# Tuning a minibinder for an SseB domain protein

The target is an SseB protein N-terminal domain-containing protein from an unclassified Clostridium.

Target sequence: MKEVYNMIDSNGPVLNTRLVNAMQEMLKDNNEKTRSKMISALMGSTMLSPVVRQIAVTEEAMKQGNARFKFTMIQNDKGDKYFMAFTDWASLNKWKKEEGQQVVHMEFDDFAAIVLRKGSNMAGFVINPYGENVTIPRELIISLKKQKDERNNH

Starting binder: MRVRKRPPLTPKERAELARKAAREAREAGASEEEVRAAVAFALSQYGGDLEILFEEDDVEEIR

A model of the two together, with the target as the first chain:
Amino acid sequence: MKEVYNMIDSNGPVLNTRLVNAMQEMLKDNNEKTRSKMISALMGSTMLSPVVRQIAVTEEAMKQGNARFKFTMIQNDKGDKYFMAFTDWASLNKWKKEEGQQVVHMEFDDFAAIVLRKGSNMAGFVINPYGENVTIPRELIISLKKQKDERNNH
Amino acid sequence: MRVRKRPPLTPKERAELARKAAREAREAGASEEEVRAAVAFALSQYGGDLEILFEEDDVEEIR
């Protein structure tokens, strides 16, 4: 079950140094090696995704893992919508400095689930939009999930 | 609140990056679907301003 955190009650530090370094390398030289290194780091990372509030319908629903979240999103000038991912609180605070800002901890599979949910028009997610601002597009998410599923099936 | 990003690629630069990403992926043995994903990933890092949505339309249930 996903829990909501804020900066004060953050359940420990959230650091993604390997991913941050890999993103910066890719931005300096966008090639297959740097993209592959960044993807490798991404697949092992847990990041912060801001939520407006957790929508909990009942205490029983929350105990069953049915808590719902209202994610803060970002869009481009064509109207493509993305979830936000932050590698750390410092990166999030470039967007907004509020101790009460709530987040959910999200792994790649969590982002893939909400981006690829049936009927969803989400274009992907953006890592550190006020920093490195690396876009993980829907087409890549689909490909990575397919590759991950194929590895598990041998 | 608006986020200005890396400058958009010129059409020539975009075509060159797309061709390079596709070639690199094919040389690594990627399927055509994986090639398209690699191109999309490479290109998506350039251009486009971003703007926070005031309230998201999606409500997601996550465990």

Every structure and binding outcome here is a computed prediction, and none has been measured.

## The binder's helices and trailing loop

If we mutate leucine 17 to arginine and tyrosine 46 to glutamine, is predicted binding stronger or weaker? Leu17, in the binder's first helix, has no lasting target contact, while Tyr46, just past its second helix, grazes the target's Asn30.

Result: Weaker, by prediction, so the starting design remains the incumbent, our best so far. Neither new residue engages the target, and the binder's Lys5 loses its hydrogen bonds to target Asn133, which may contribute.

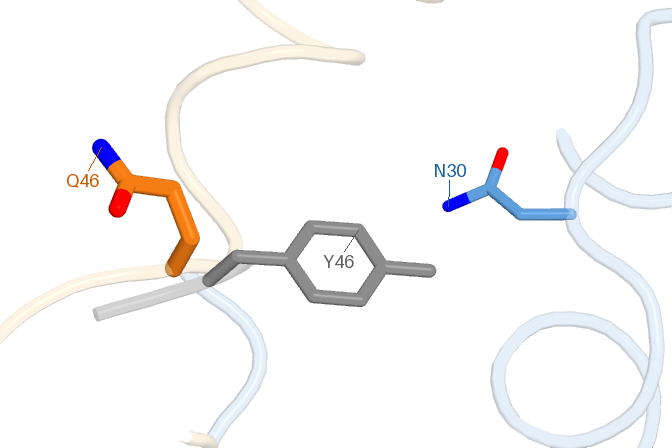
Tyrosine 46 to glutamine, with the old side chain gray, the new one orange and target Asn30 blue. Throughout, dashed lines are the polar contacts of just the one model drawn; some don't hold up in repeat predictions, and the text doesn't count them.

Would glutamate 56 to glutamine strengthen the binder's modelled grip? Glu56 lies in the trailing loop that follows the helices, against the target's Lys70 and Phe71.

Result: No, predicted binding stays roughly where it was, and the incumbent stands. Gln56 keeps target Lys70 and trades Phe71 for Val52, suggesting the negative charge is dispensable.

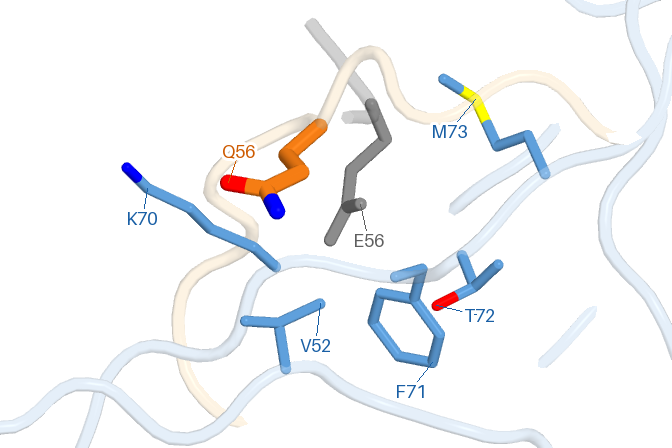
Glutamate 56 to glutamine, near target Val52, Lys70 and Phe71.

Is a glutamine 45 to threonine mutant predicted to bind better or worse than the incumbent? Gln45 ends the second helix, touching target Met26, Val134 and Thr135 and hydrogen bonding to the Thr135 backbone.

Result: Far worse, as modelled. Thr45 instead meets target Leu27 and hydrogen bonds to Asn30. Threonine is probably too short to reach the backbone that glutamine holds.

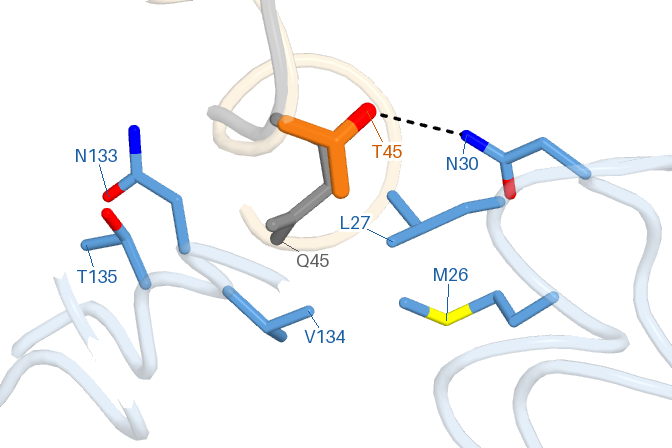
Glutamine 45 to threonine, among target Met26, Leu27, Asn30 and Thr135.

Is isoleucine 52 to valine, together with isoleucine 62 to aspartate, a favorable change? In the trailing loop, Ile52 rests on target Ile74, Met84 and Trp95, and Ile62 on target Lys2, Phe69, Phe71 and Met106.

Result: Yes, the prediction is favorable, and this mutant becomes the incumbent. The binder's Val52 keeps the same partners with a smaller side chain, while Asp62 lets go of the target. The contacts do not explain the gain, and neither mutation can take sole credit.

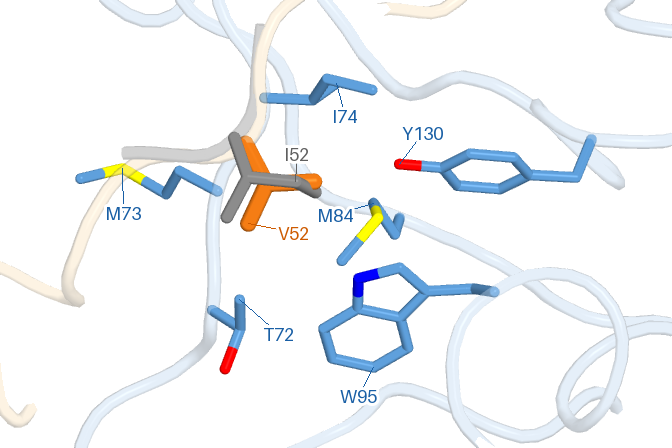
Isoleucine 52 to valine, beside target Ile74, Met84 and Trp95.

Up, down or flat: where does computed binding go after glutamate 56 to arginine? The binder's Glu56 now only brushes target Lys70, Phe71 and Met73.

Result: Flat, by prediction, so glutamate stays. Arg56 finds no stable partner. With negative, neutral and positive side chains faring alike, this position appears to contribute little.

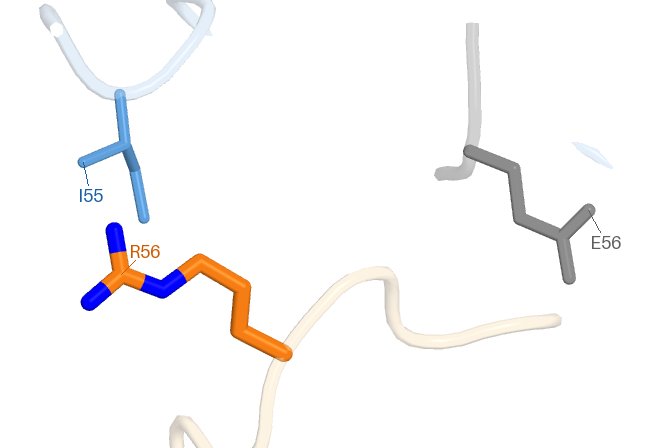
Glutamate 56 to arginine, near target Ile55, with the old binder overlaid on the new pose.

Is glutamate 55 to aspartate expected to make a stronger or weaker binder? Glu55, also in the trailing loop, leans on the target's Lys70.

Result: Stronger in the model, giving a new incumbent. Asp55 keeps the charge on a shorter side chain but has no persistent contact, while the binder's Met1 regains a contact with target Trp95. The cause of the improvement is unclear.

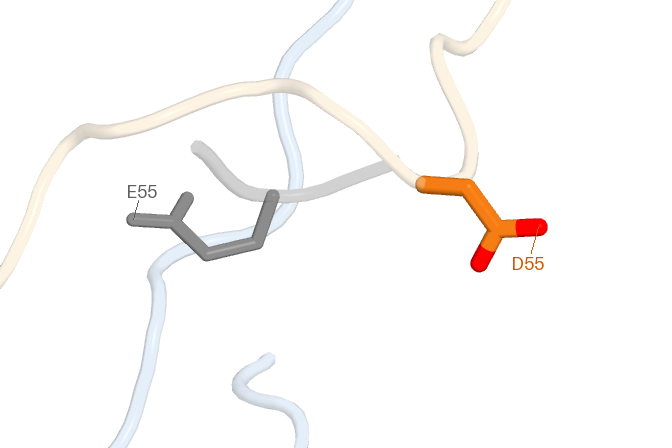
Glutamate 55 to aspartate, with the old binder overlaid on the new pose and no target residue close enough to draw.

## Where helices meet helices

Would alanine 37 to tryptophan and phenylalanine 41 to leucine tighten the modelled grip? Both sit in the binder's second helix. Ala37 touches target Leu140, and Phe41 nestles among target Met26, Arg35, Met38, Ile39, Ile136, Pro137 and Leu140.

Result: No, the predicted grip is much weaker. Trp37 spreads across the target's helices and hydrogen bonds to its Gln147, but Leu41 no longer reaches target Ile136 or Pro137. Leucine may underfill this largely hydrophobic pocket, tryptophan may crowd its rim, or both.

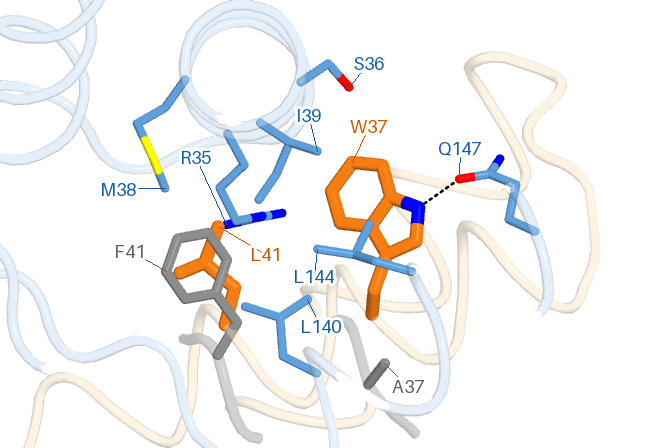
Alanine 37 to tryptophan and phenylalanine 41 to leucine, against target Arg35, Ile39, Leu140 and Gln147.

Would glutamate 33 to tyrosine with glutamate 34 to threonine fare better or worse than the incumbent? Early in the second helix, Glu33 hydrogen bonds to target Ser143, and Glu34 touches target Gln147.

Result: Far worse, the prediction says. Tyr33 lies against target Ile142, Ser143 and Lys146 without the old hydrogen bond, though Thr34 gains one to target Gln147. Removing negative charge near that lysine may be costly.

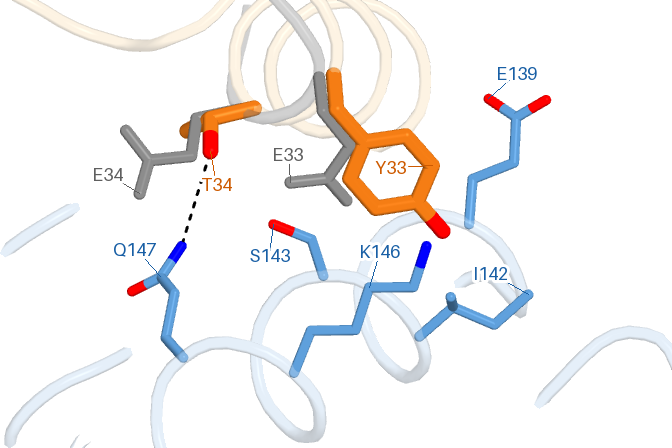
Glutamate 33 to tyrosine and glutamate 34 to threonine, facing target Ser143, Lys146 and Gln147.

Is it favorable to combine alanine 21 to tyrosine, glutamate 24 to arginine and arginine 63 to methionine? In the first helix, Ala21 skims target Arg35, while Glu24 forms a salt bridge with it and hydrogen bonds to the target's Glu32 backbone. The binder's terminal Arg63 has no regular partner.

Result: No, it is computed to be unfavorable. Tyr21 meets target Arg35 and Met63 finds target Phe83, but the salt bridge is gone. Arg24 puts a positive charge beside the target's arginine, a plausible source of repulsion.

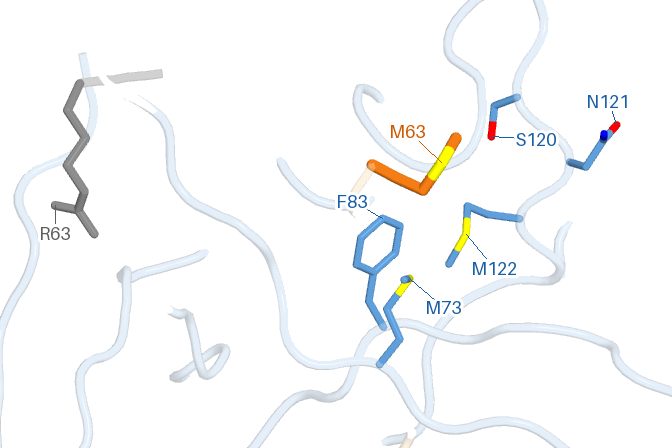
Arginine 63 to methionine, near target Met73 and Phe83, with the old binder overlaid on the new pose.

Does modelled binding go up, down or stay flat after methionine 1 to alanine and phenylalanine 41 to aspartate? The binder's Met1 touches target Trp95 and Tyr130, and its Phe41 fills the hydrophobic pocket.

Result: Sharply down, by prediction. The binder cannot be placed reliably, so there are no new contacts to read. Burying a charge in a greasy pocket is the likeliest problem, although losing Met1 may add to it.

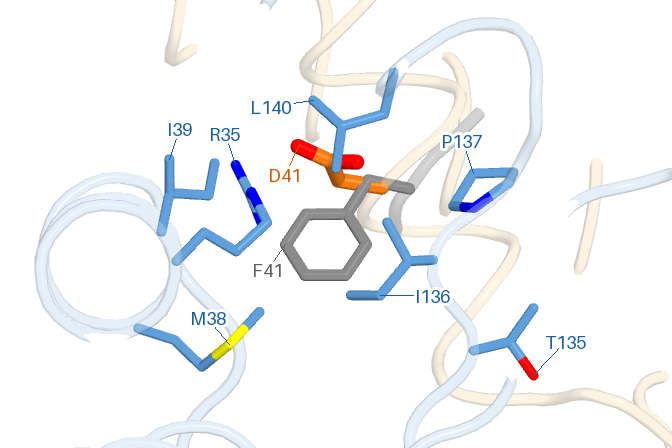
Phenylalanine 41 to aspartate, overlaid on the earlier pose among target Met38, Ile39, Ile136 and Leu140.

## Along the target's strands

If we mutate leucine 50 to tyrosine, is the binder predicted to be stronger or weaker? Leu50, in the trailing loop, sits against target Ile74, Asn76 and Val126.

Result: Weaker, as computed. Tyr50 adds target Gln75 and Tyr82 and a hydrogen bond to Thr135. However, binder Val52 loses target Met84, and binder Met1 loses target Trp95. The larger ring may unsettle the surrounding fit.

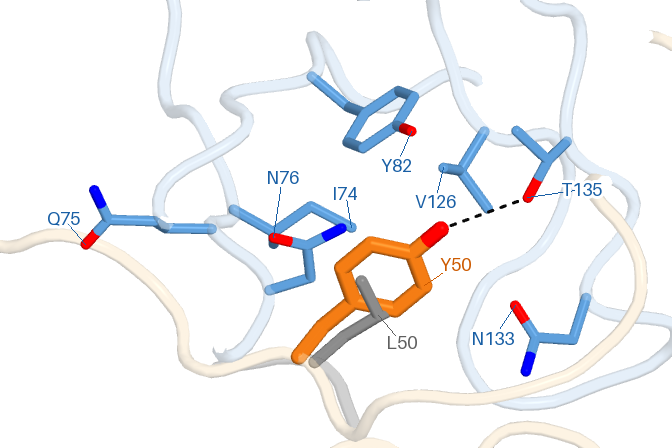
Leucine 50 to tyrosine, among target Ile74, Asn76, Tyr82 and Thr135.

Would lysine 5 to arginine, arginine 6 to tyrosine and valine 59 to isoleucine strengthen the predicted grip? In the binder's leading loop, Lys5 hydrogen bonds to target Asn133 and Thr135, while Arg6 touches target Leu27 and bonds to the backbone of Glu132 and Asn133. Val59, in the trailing loop, is unengaged.

Result: No, the modelled grip weakens. Arg5 keeps the side-chain hydrogen bonds, but neither Tyr6 nor Ile59 settles on the target. Losing the bonds from positions 5 and 6 to the target's backbone probably loosens the leading loop.

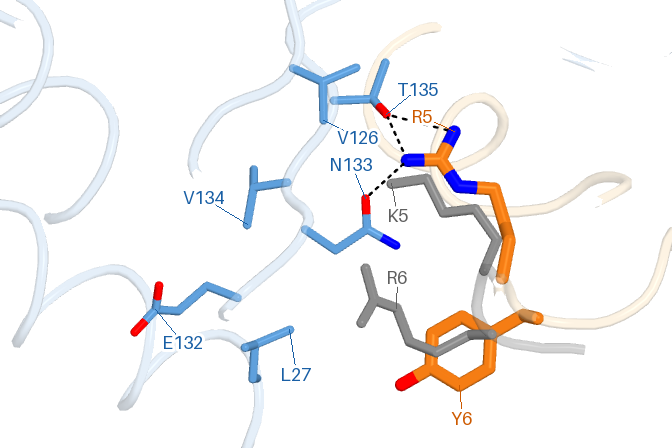
Lysine 5 to arginine and arginine 6 to tyrosine, near target Leu27, Glu132, Asn133 and Thr135.

Is a mutant with glutamate 34 to lysine, glutamine 45 to valine and leucine 53 to isoleucine better or worse than the incumbent? Glu34 touches target Gln147, and Gln45 holds the target's Thr135 backbone. Leu53, in the trailing loop, pairs backbones with target Met73 and touches Gln75 and Lys81.

Result: Worse, by prediction. Lys34 and Ile53 keep their predecessors' contacts, but Val45 lies against target Met26, Asn30 and Arg35. Its side chain cannot hydrogen bond, so the loss may echo the threonine mutant, though the other mutations could contribute.

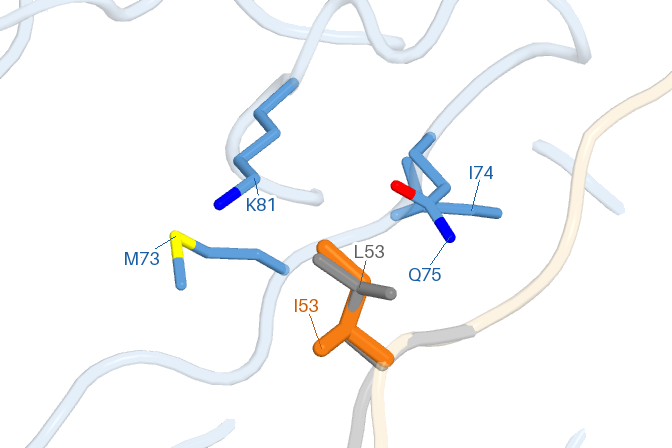
Leucine 53 to isoleucine, beside target Met73, Ile74, Gln75 and Lys81.

Could valine 3 to isoleucine be a favorable change? Val3, in the leading loop, rests on target Pro129 and Tyr130.

Result: Neutral in the model, so the incumbent stays. The extra carbon reaches target Ile74, but the binder's Arg6 loses its bonds to the target's backbone, and the two effects may cancel.

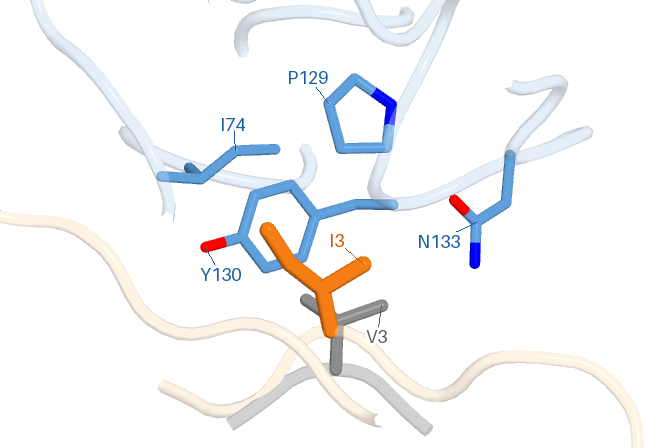
Valine 3 to isoleucine, beside target Ile74, Pro129 and Tyr130.

## The flanks of the interface

Up, down or flat: what follows glutamate 24 to histidine, leucine 53 to tyrosine and aspartate 57 to valine? Glu24 makes the salt bridge to target Arg35, Leu53 pairs with target Met73, and Asp57 has no settled contact in the trailing loop.

Result: Predicted binding goes down. The binder shifts, with Tyr53 keeping the backbone pairing and Val57 adding one with target Phe69. His24 merely grazes target Glu32, so the missing salt bridge is again a suspect, though the shift blurs the cause.

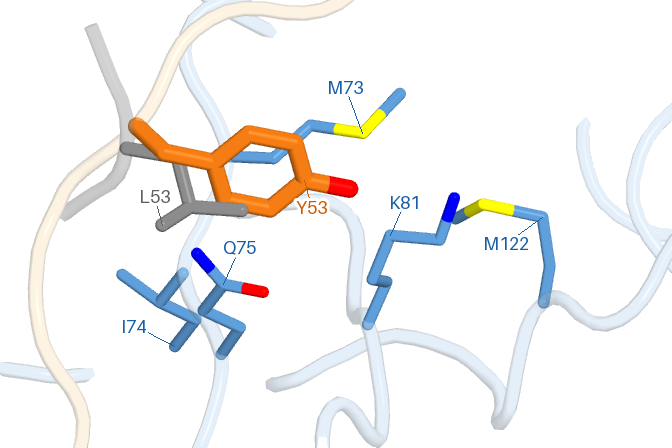
Leucine 53 to tyrosine, near target Met73, Gln75 and Lys81.

With lysine 5 to valine and alanine 21 to histidine, is computed binding stronger or weaker? The binder's Lys5 hydrogen bonds to target Asn133 and Thr135, while Ala21 only just reaches target Arg35.

Result: Weaker, by prediction. His21 gains a hydrogen bond to target Arg35, but binder Glu24 loses its bond to target Glu32. Short, nonpolar Val5 cannot replace lysine's hydrogen bonds, which probably adds to the cost.

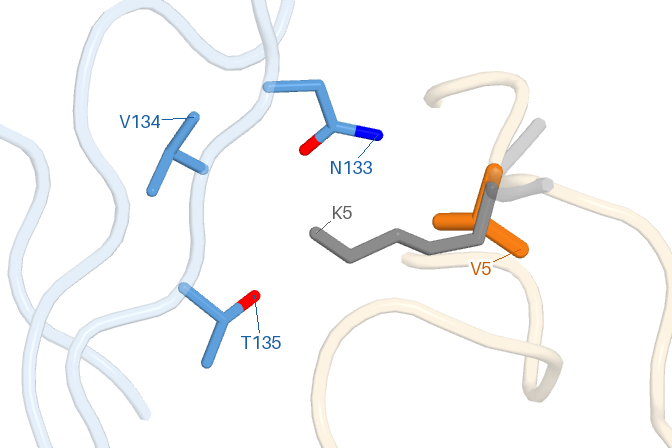
Lysine 5 to valine, beside target Asn133, Val134 and Thr135.

Would arginine 63 to glutamine improve the modelled grip? Arg63, at the binder's tip, makes no sustained contact.

Result: No, expected binding is about the same, and arginine stays. Gln63 is equally detached, which likely explains the indifference.

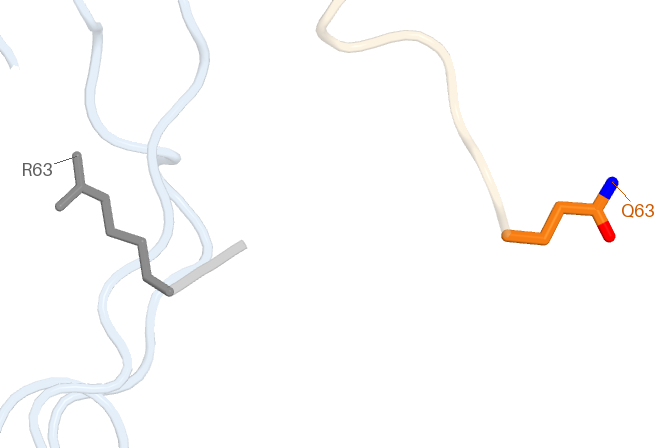
Arginine 63 to glutamine, with the old binder overlaid on the new pose and no target residue close enough to draw.

Would valine 3 to isoleucine, serine 44 to alanine and glycine 48 to proline together do better or worse than the incumbent? Val3 touches target Pro129 and Tyr130, and Ser44, in the second helix, touches target Thr135 and Pro137. Gly48, just beyond that helix, has no steady partner.

Result: Better, by prediction, and all three join the incumbent. Ile3 adds target Ile74, Ala44 keeps serine's contacts, and Pro48 meets target Asn76. Since Ile3 alone is neutral, the gain probably needs at least one of the others. Alanine may steady the helix, and proline may stiffen the loop.

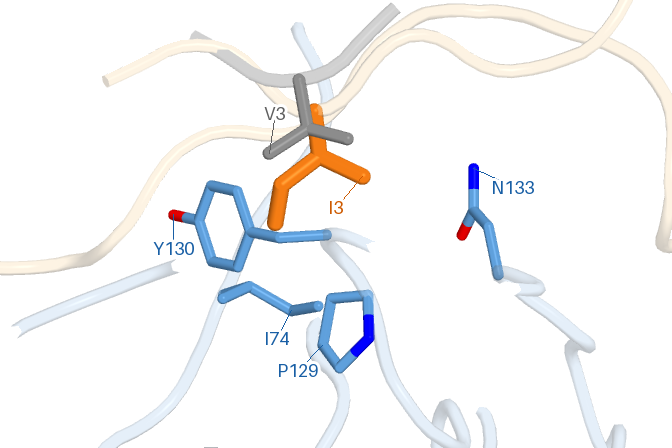
Valine 3 to isoleucine, among target Ile74, Pro129, Tyr130 and Asn133.

Is methionine 1 to isoleucine, paired with valine 52 to isoleucine, favorable? The binder's Met1 lies on target Tyr130 and hydrogen bonds to it through its own backbone, while binder Val52 touches target Ile74 and Trp95.

Result: No, the prediction is unfavorable. Ile1 keeps methionine's contacts, whereas Ile52 exchanges target Ile74 for Met84. This fits a preference for valine at 52, although that position never changes alone.

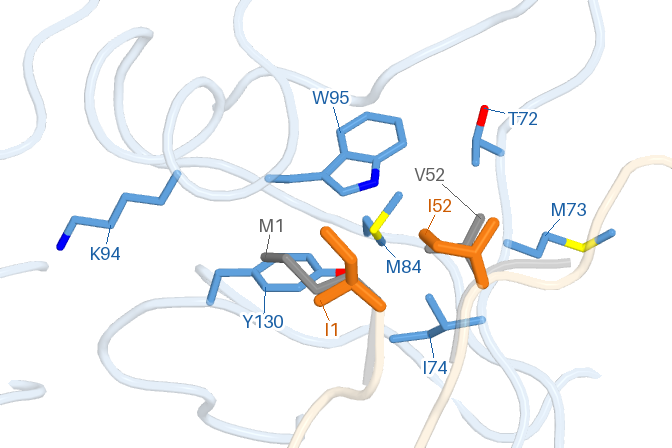
Methionine 1 to isoleucine and valine 52 to isoleucine, near target Ile74, Met84, Trp95 and Tyr130.

## The interface as a whole

The best design carries valine 3 to isoleucine, serine 44 to alanine, glycine 48 to proline, isoleucine 52 to valine, glutamate 55 to aspartate and isoleucine 62 to aspartate. It is predicted to bind far better than the start, with a confidently modelled interface.

Final binder: MRIRKRPPLTPKERAELARKAAREAREAGASEEEVRAAVAFALAQYGPDLEVLFDEDDVEEDR

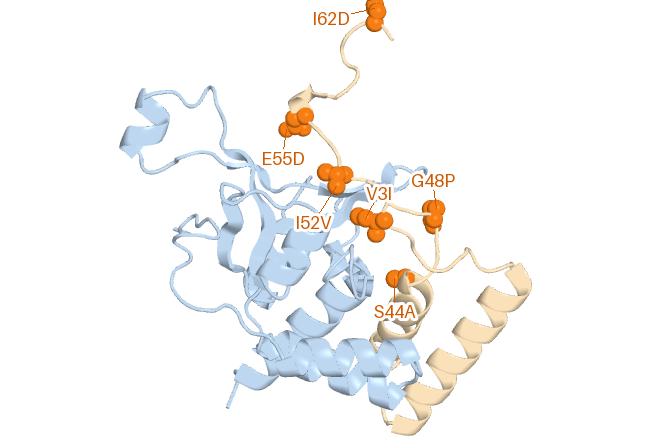
The final complex, with the target pale blue, the binder pale orange and the mutated side chains as orange spheres.

The predictions favor a second helix with phenylalanine at 41, filling the pocket around target Met38, Ile136 and Leu140, and glutamine at 45, reaching the target's Thr135 backbone. Combined mutants suggest keeping the binder's polar supports too: Glu24 against target Arg35, Glu33 and Glu34 near target Ser143 and Gln147, and Lys5 beside target Thr135.

Along the target's strands, they favor modest hydrophobic side chains at binder positions 50, 52 and 53, with backbone pairing to target Met73 and Gln75. Aspartate is preferred at 55, where it ends up in a salt bridge with target Lys70. The binder's Ile3, Ala44 and Pro48 help as a group, while positions 56 and 63 tolerate the polar swaps tried.

The models argue against a smaller or charged residue at 41, a short branched one at 45, tyrosine at 50 and positive charge facing target Arg35. Extra bulk often adds contacts here while predicted binding falls, so preserving the pocket fit and the existing polar bonds comes first.